# Nanobody substitutions against an Asgard acyl carrier protein

Target, an acyl carrier protein from the Asgard group: MSKLGRFNQLVCEVFKVNESDLSDSATPDDIEDWDSVTHMDLMALFEEEWALGLDVEEITEMTSIGLMKEILRKHGVDL

Starting nanobody (numbered sequentially, as is the target): EVQLVESGGGLVQPGGSLRLSCAASDYVLEIEHQGWYRQAPGKGREFVAAIFHFFITIYADSVKGRFTISRDNSKNTVYLQMNSLRAEDTAVYYCAAPEPPGSAERYWGQGTQVTVSS

This is the structural model for those sequences.
Amino acid sequence: MSKLGRFNQLVCEVFKVNESDLSDSATPDDIEDWDSVTHMDLMALFEEEWALGLDVEEITEMTSIGLMKEILRKHGVDL
Amino acid sequence: EVQLVESGGGLVQPGGSLRLSCAASDYVLEIEHQGWYRQAPGKGREFVAAIFHFFITIYADSVKGRFTISRDNSKNTVYLQMNSLRAEDTAVYYCAAPEPPGSAERYWGQGTQVTVSS
């Protein structure tokens, strides 16, 4: 599975949405199940999946699906 | 231009509580997140807590379970409720917001002193 495919799968599973809901502009305002708990669950899954160490500043900057992708790309995850 | 004004600092005994406020002057800008940082004498500035989209909250491990960040959009104000204060919480506390959205650059307030001492 591609890294982008895996990213989409993890986000959809945690936020309980379909891939059609994952525009880069989507934010917690657009996704009902995106809250503090699911945000941190997703961060832990990304760290586990790609052996990352996300710092707290990066975690707080993941405020849209697009920003998640940008920050993961900076860590070498080829999305 | 965003101006951030912190208030609510003071002197408190160990185990005590304080509530900090951060009022933002320009609500027209879409602020992705607001946060609190602190700086003890002779140390660098460290992250304390952040809130984005009203309700996503993130805390430094050293304050989890003791501090609560919240936001009141009707007052354009972010709060930091600090409970079970310890001497190591002594610092100047700064409110911050990103400039521009999606940037590592931040607007900073002047800071408010919190002193935890018997």
């Amino acid at each position: 599975m591609s890294k982008l495919g895996r990213f989409n799968q993890l986000v959809c599973e945690v936020f309980k949405v379909n891939e059609s809901d994952l525009s880069d502009s989507a934010t917690p305002d657009d996704i009902e199940d995106w809250d503090s708990v699911t945000h941190m669950d997703l961060m832990a899954l990304f760290e586990e999946e790609w052996a990352l160490g996300l710092d707290v500043e990066e975690i707080t900057e993941m405020t849209s699906i697009g920003l998640m992708k940008e920050i993961l790309r900076k860590h070498g995850v080829d999305l | 231009e965003v101006q951030l004004v912190e208030s609510g600092g003071g002197l408190v005994q160990p185990g005590g509580s304080l509530r900090l406020s951060c009022a933002a002057s320009d609500y027209v800008l879409e602020i992705e997140h607001q946060g609190w940082y602190r700086q003890a004498p002779g140390k660098g500035r460290e992250f304390v807590a952040a809130i984005f989209h009203f309700f996503i909250t993130i805390y430094a491990d050293s304050v989890k379970g003791r501090f609560t960040i919240s936001r009141d959009n009707s007052k354009n104000t972010v709060y930091l409720q600090m409970n079970s204060l310890r001497a190591e919480d002594t610092a100047v506390y700064y409110c911050a917001a990103p400039e521009p959205p999606g940037s590592a650059e931040r607007y900073w307030g002047q800071g408010t002193q919190v002193t935890v001492s018997s």

All structures and binding effects described here come from computation, not from measurement.

## The binder's CDR2 and CDR3 loops

In round 1, H53->F in CDR2 will probably lower affinity relative to the starting design, which serves as the first reference. Neither sequence yields a reliable model of the complex, so contacts cannot explain the cost of replacing the polar imidazole with a phenyl ring.

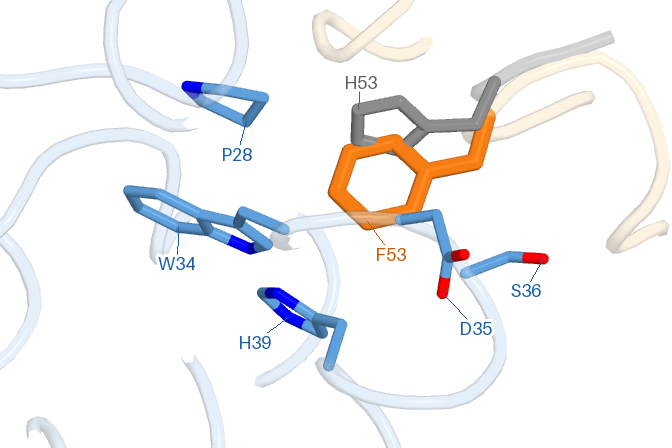
H53->F near target P28, W34 and H39, with the old binder overlaid on the new pose (old side chain gray, new one orange, target residues blue). In every panel, a dashed line is a polar contact in that particular model; only those that persist from model to model count as bonds in the text.

Round 2, F54->T + S103->Y + R106->E, is predicted to weaken binding. It removes an aromatic ring from CDR2, adds one to CDR3 and reverses a CDR3 charge. The binder's placement remains uncertain, and the three effects cannot be separated.

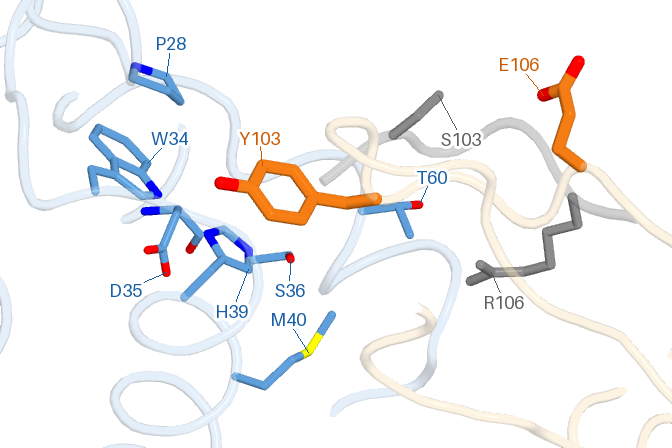
S103->Y and R106->E near target W34, H39 and T60, with the old binder overlaid on the new pose.

With I56->M + G102->T + R106->K in round 3, the binder is expected to bind less avidly than the reference. CDR2 receives a more flexible hydrophobic side chain, while CDR3 loses a glycine and keeps its charge. Again, no dependable contacts are available.

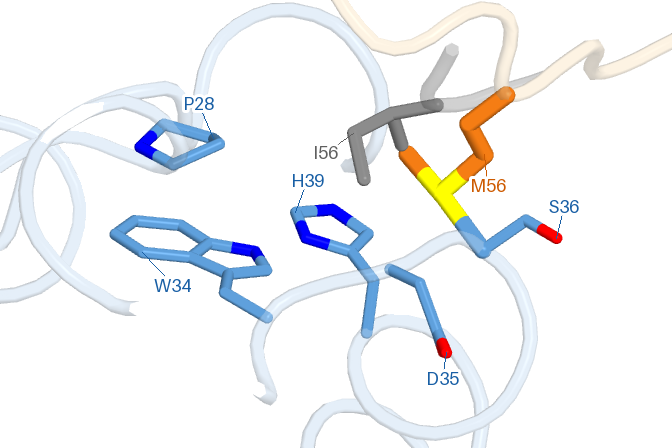
I56->M with target P28, W34, D35, S36 and H39.

Relative to the reference, F54->W + I56->Q + R106->K in round 4 makes the modelled interaction weaker. The larger ring and new amide in CDR2, together with the CDR3 lysine, leave the binding mode unresolved.

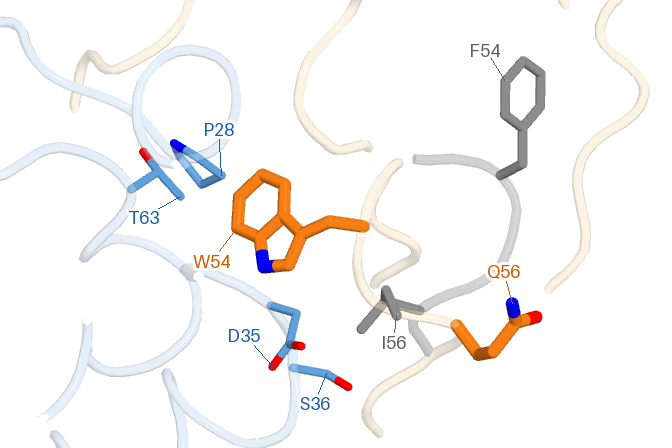
I56->Q and F54->W near target P28, D35, S36 and T63, with the old binder overlaid on the new pose.

For round 5, F52->T + S103->Y, the computed verdict is detrimental. CDR2 again trades a ring for a small polar side chain as CDR3 gains a tyrosine, and there is no trustworthy structure to interpret.

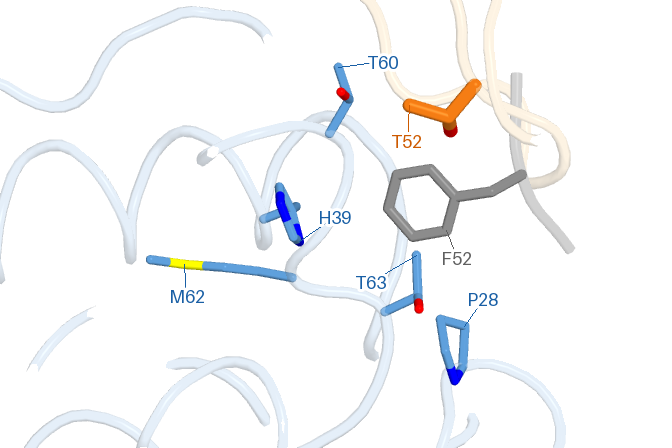
F52->T with target P28, H39, T60, M62 and T63.

With F55->Y + T57->S in round 6, affinity will probably stay about the same. Contacts do emerge in CDR2: Y55 lies against target P28 and hydrogen-bonds to D29, while S57 makes a backbone hydrogen bond to target S36. They bring no clear advantage, and the starting design remains the reference.

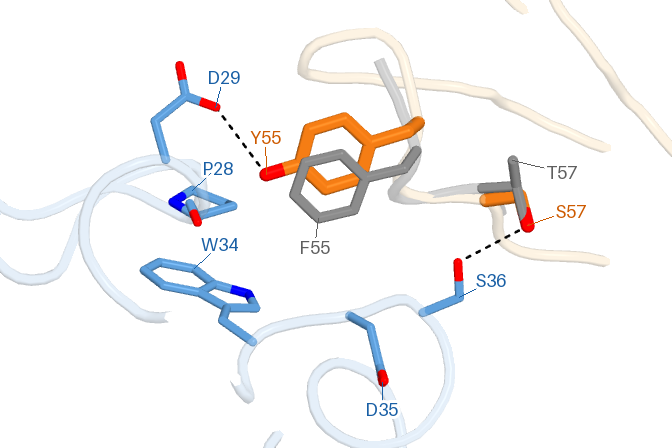
F55->Y and T57->S with target P28, D29, W34, D35 and S36.

Round 7, F52->M + H53->F + A104->L, is predicted to strengthen binding and becomes the reference. The binder now has a defined position. In CDR2, M52 rests on target H39, T60 and T63, and F53 on target T27, P28 and T63. In CDR3, L104 meets target E58 and E61, whose aliphatic stems can accommodate a leucine. Since H53->F alone was unfavorable, the gain presumably requires at least one of its companions.

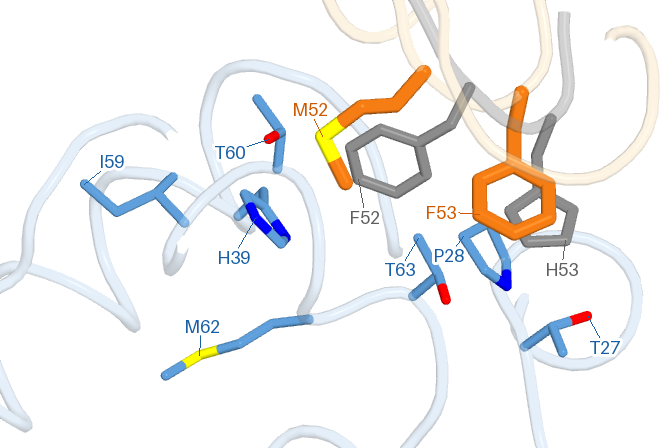
H53->F and F52->M with target T27, P28, H39, T60 and T63.

## CDR1 and the far end of CDR2

In round 8, the binder with I31->K + I58->L + G102->T is expected to bind far less avidly than the reference. Beforehand, I31 in CDR1 has no persistent partner, I58 in CDR2 sits on target M40, and G102 in CDR3 makes backbone hydrogen bonds to target E61 and K74. The variant cannot be placed reliably. A branched side chain at 102 might disturb those bonds in this arrangement, but no substitution is isolated.

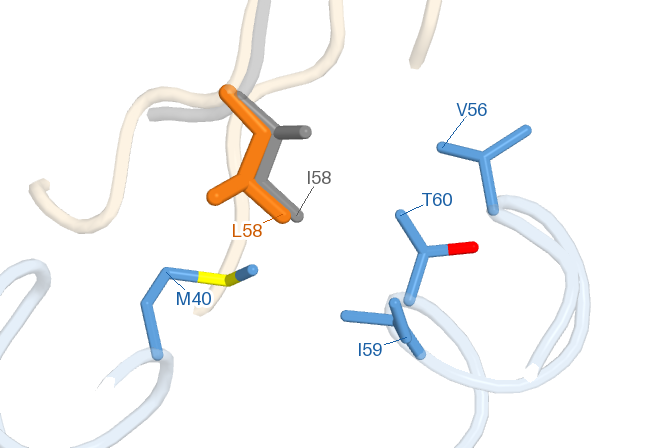
I58->L near target M40, V56, I59 and T60, with the variant overlaid on the earlier design's pose.

Relative to the reference, I31->K + H33->T + I56->M in round 9 makes the modelled interaction stronger, and all three are kept. K31 forms a salt bridge with target D29. H33 in CDR1 had leaned on target T60 and hydrogen-bonded to E61, whereas the smaller T33 only grazes T60 and T63. M56 retains target S36 and H39, exchanging P28 and D35 for the hydrophobic M40.

The whole binder also shifts. Framework F47 reaches target E57, and F53 trades target T27 for W34 and H39. Binder T57 loses its backbone bond to target S36, and I58 leaves target M40. The gain may owe as much to this reseating as to any one contact.

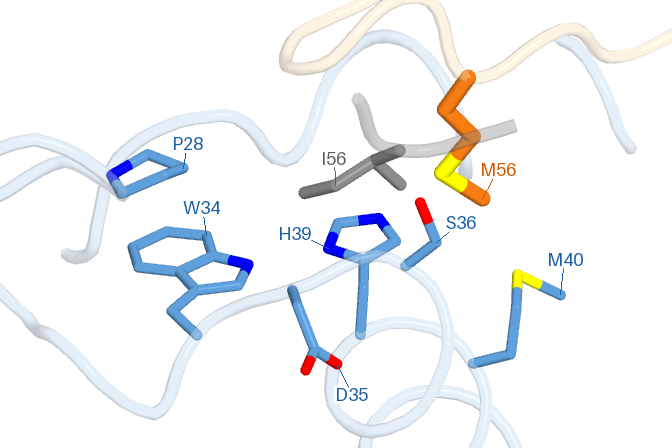
I56->M with target P28, S36, H39 and M40.

For round 10, F55->D + I58->L, the computed verdict is beneficial, and the pair is carried forward. Neither residue at 55 engages the target consistently, and L58 covers target V56, I59 and T60 just as I58 did. The contacts therefore do not explain the gain, although leucine may fit this largely nonpolar patch better, or aspartate may better suit an exposed position.

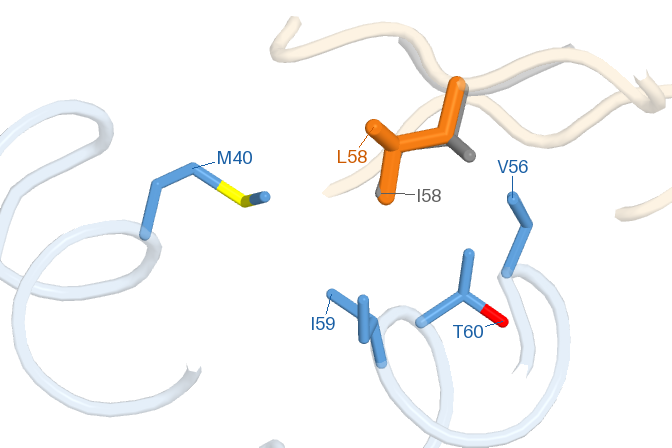
I58->L with target M40, V56, I59 and T60.

## Loops facing target P28, H39 and E61

With M52->N + L104->I in round 11, affinity will probably fall sharply. In the reference, M52 lies on target H39 and T60, and L104 spans target E61, L67, E70 and I71. The variant has no well-defined pose. A shorter, polar residue at 52 and branching nearer the backbone at 104 could each spoil the packing.

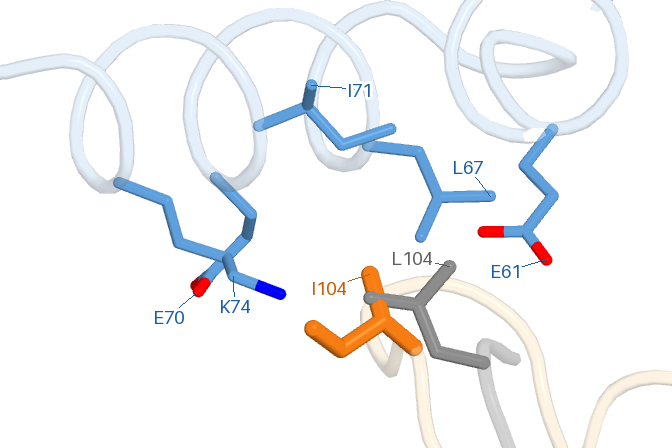
L104->I with target E61, L67, E70, I71 and K74.

Round 12, R106->K alone, is predicted to strengthen binding and gives the new reference. The CDR3 arginine pairs with target E61, while the lysine bridges both E57 and E61. Binder F54 also gains target P28, and F47 loses target T60. With charge unchanged, the compact ammonium group plausibly fits better between the two carboxylates. The same substitution appeared in the unfavorable rounds 3 and 4, but with other changes and without a settled pose.

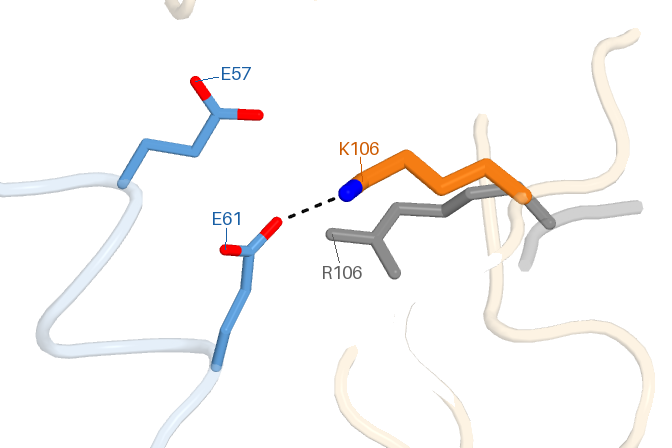
R106->K with target E57 and E61.

The binder with Q34->M + F54->W + G102->T in round 13 is expected to bind more avidly, and it replaces the reference. Position 34 in CDR1 has no lasting target contact before or after. F54 touched target P28 and D35, and W54 extends this to W34, S36 and H39. It also hydrogen-bonds to the backbone of target W34, which an indole can do and a phenyl ring cannot. G102 merely brushed target L67, whereas T102 rests on target D24 and S25.

Elsewhere, binder F53 moves from target W34 and H39 to D29, P101 gains target T27, and F47 regains target T60, while T33 loses a bond to the T60 backbone. The tryptophan is a plausible contributor but is not isolated. All three substitutions from round 8 are now present, suggesting that their effects depend on context.

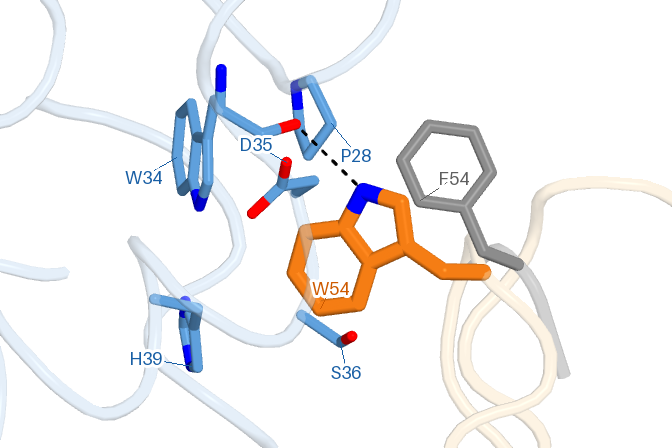
F54->W with target P28, W34, D35, S36 and H39.

## The patches around target V56 and L67

Relative to the reference, L58->V + Y59->F + L104->V in round 14 makes the modelled interaction weaker. V58 keeps target V56 and T60 but no longer reaches I59, and V104 keeps target E61 but loses L67 and E70. Position 59 in CDR2 only skims target V56 either way. Binder P101 and T102 also lose target T27 and S25, respectively. Valine appears too short at one or both sites.

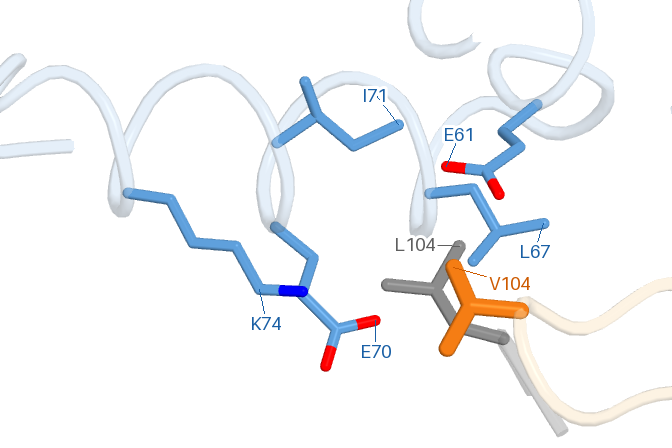
L104->V with target E61, L67, E70, I71 and K74.

For round 15, L58->W + Y59->V + S103->D, the computed verdict is strongly detrimental, with no credible pose remaining. Y59 and S103 had only marginal contact with target V56 and L67, respectively, while L58 was seated on target V56, I59 and T60. An indole may be too bulky there, though the other changes could contribute.

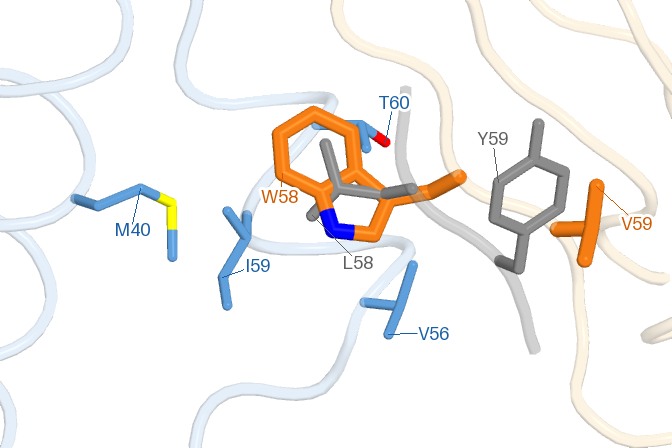
L58->W and Y59->V with target M40, V56, I59 and T60.

With L58->N + L104->N + K106->R in round 16, affinity will probably drop steeply, and the complex can no longer be modelled with confidence. Two leucines that covered hydrophobic target residues, including V56, I59 and L67, become polar amides, which are costly to bury. The lysine paired with target E61 also reverts to the arginine disfavored in round 12.

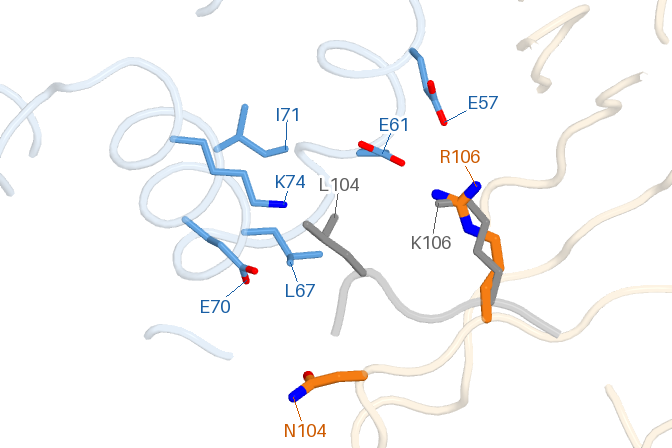
L104->N and K106->R near target E57, E61, L67 and E70, with the variant overlaid on the earlier design's pose.

Round 17, S103->D + L104->Y, is predicted to weaken binding. D103, like the serine, hardly meets target L67, and Y104 keeps target L67 and E70 but loses E61. Binder P101 gives up target T27 and its backbone hydrogen bond to S64, and T102 leaves target S25. CDR3 seems to be displaced, perhaps by the phenol or by the added negative charge near an acidic surface.

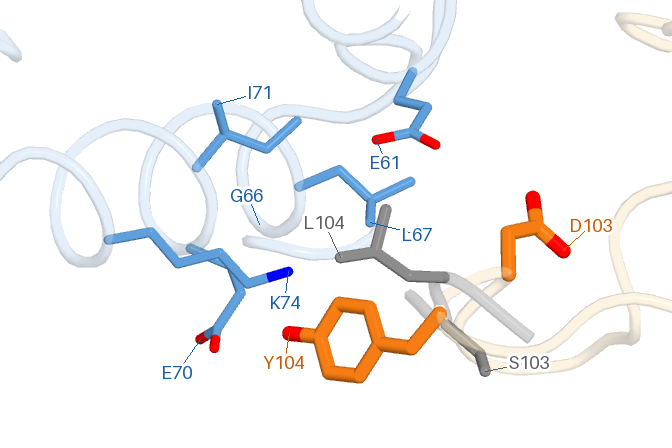
L104->Y and S103->D with target E61, L67, E70, I71 and K74.

In round 18, the binder with M52->N + S103->I is expected to bind much less avidly, and its placement becomes unreliable. A branched side chain replaces a serine that only grazed target L67, and the methionine on target H39 and T60 is removed. M52->N is shared with round 11, which makes it the likelier cause, although it is never tested alone.

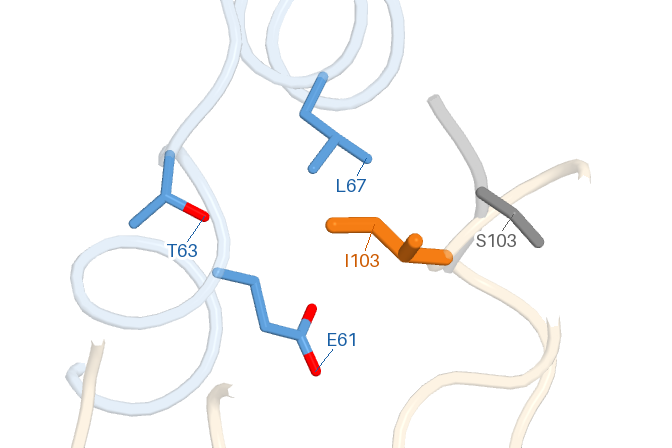
S103->I with target E61, T63 and L67.

Relative to the reference, Y59->D + P101->S + L104->F in round 19 makes the modelled interaction neither clearly stronger nor weaker, and it is not adopted. F104 adds target I71 and K74 to the leucine's E61, L67 and E70. However, S101 loses the proline's contact with target T27 and its backbone bond to S64, and binder F47 leaves target T60. D59 stays at the fringe of target V56. Gains and losses may cancel.

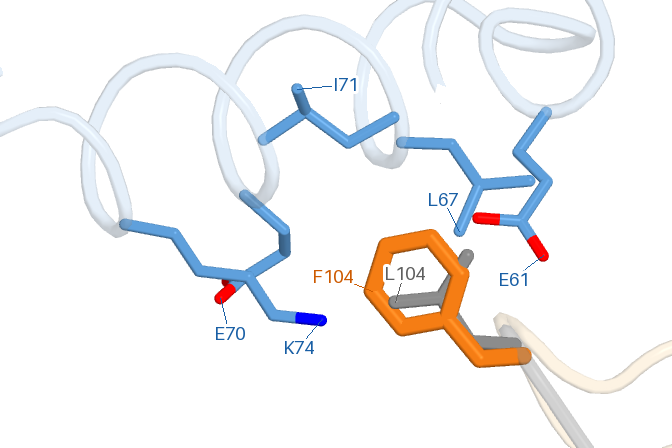
L104->F with target E61, L67, E70, I71 and K74.

## The interface as a whole

The best design is that of round 13, which accumulates the substitutions of rounds 7, 9, 10, 12 and 13. It has a confidently modelled interface and is predicted to bind far better than the starting nanobody.

Final sequence: EVQLVESGGGLVQPGGSLRLSCAASDYVLEKETMGWYRQAPGKGREFVAAIMFWDMTLYADSVKGRFTISRDNSKNTVYLQMNSLRAEDTAVYYCAAPEPPTSLEKYWGQGTQVTVSS

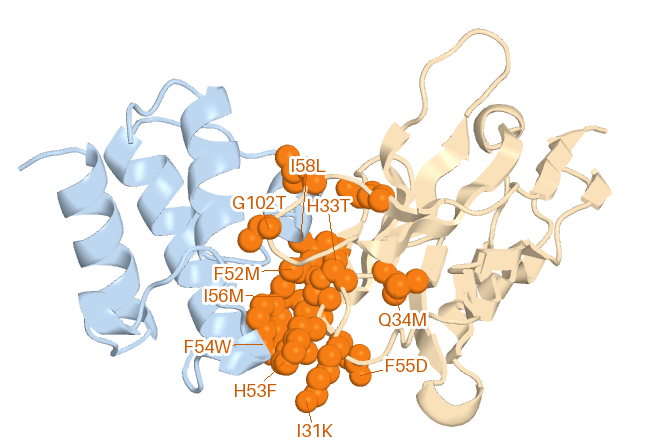
The final complex, with the target in pale blue, the binder in pale orange and side chains that differ from the start as orange spheres.

The predictions favor a largely hydrophobic CDR2. A tryptophan at 54 lies against target P28 and W34 through S36, reaches H39 and bonds to the W34 backbone, with F53 beside it on target P28 and D29. Flexible methionines at 52 and 56 cover target H39 and T60, and S36 and M40, respectively. A medium aliphatic residue at 58, here leucine, suits target V56, I59 and T60. Binder T33, F47 and A50 also meet target T60, and framework Y37 hydrogen-bonds to target E57.

In CDR3, the models favor leucine at 104 against target E61, L67 and E70, with phenylalanine a possible alternative. They retain P101 on target T27 and S64, and T102 on target D24 and S25. Lysines at 31 and 106 complement target D29 and E61, and the preference for lysine over arginine at 106 is the only gain traced to a single substitution.

The predictions disfavor variants with small polar residues at 52, valine or asparagine at 58 and 104, tryptophan at 58, isoleucine or tyrosine at 104, or replacements for S103. These all occur in combinations, so each warning is provisional. Several substitutions in the final design also appear in unfavorable variants, so the preferences apply to this modelled pose and may not transfer to another.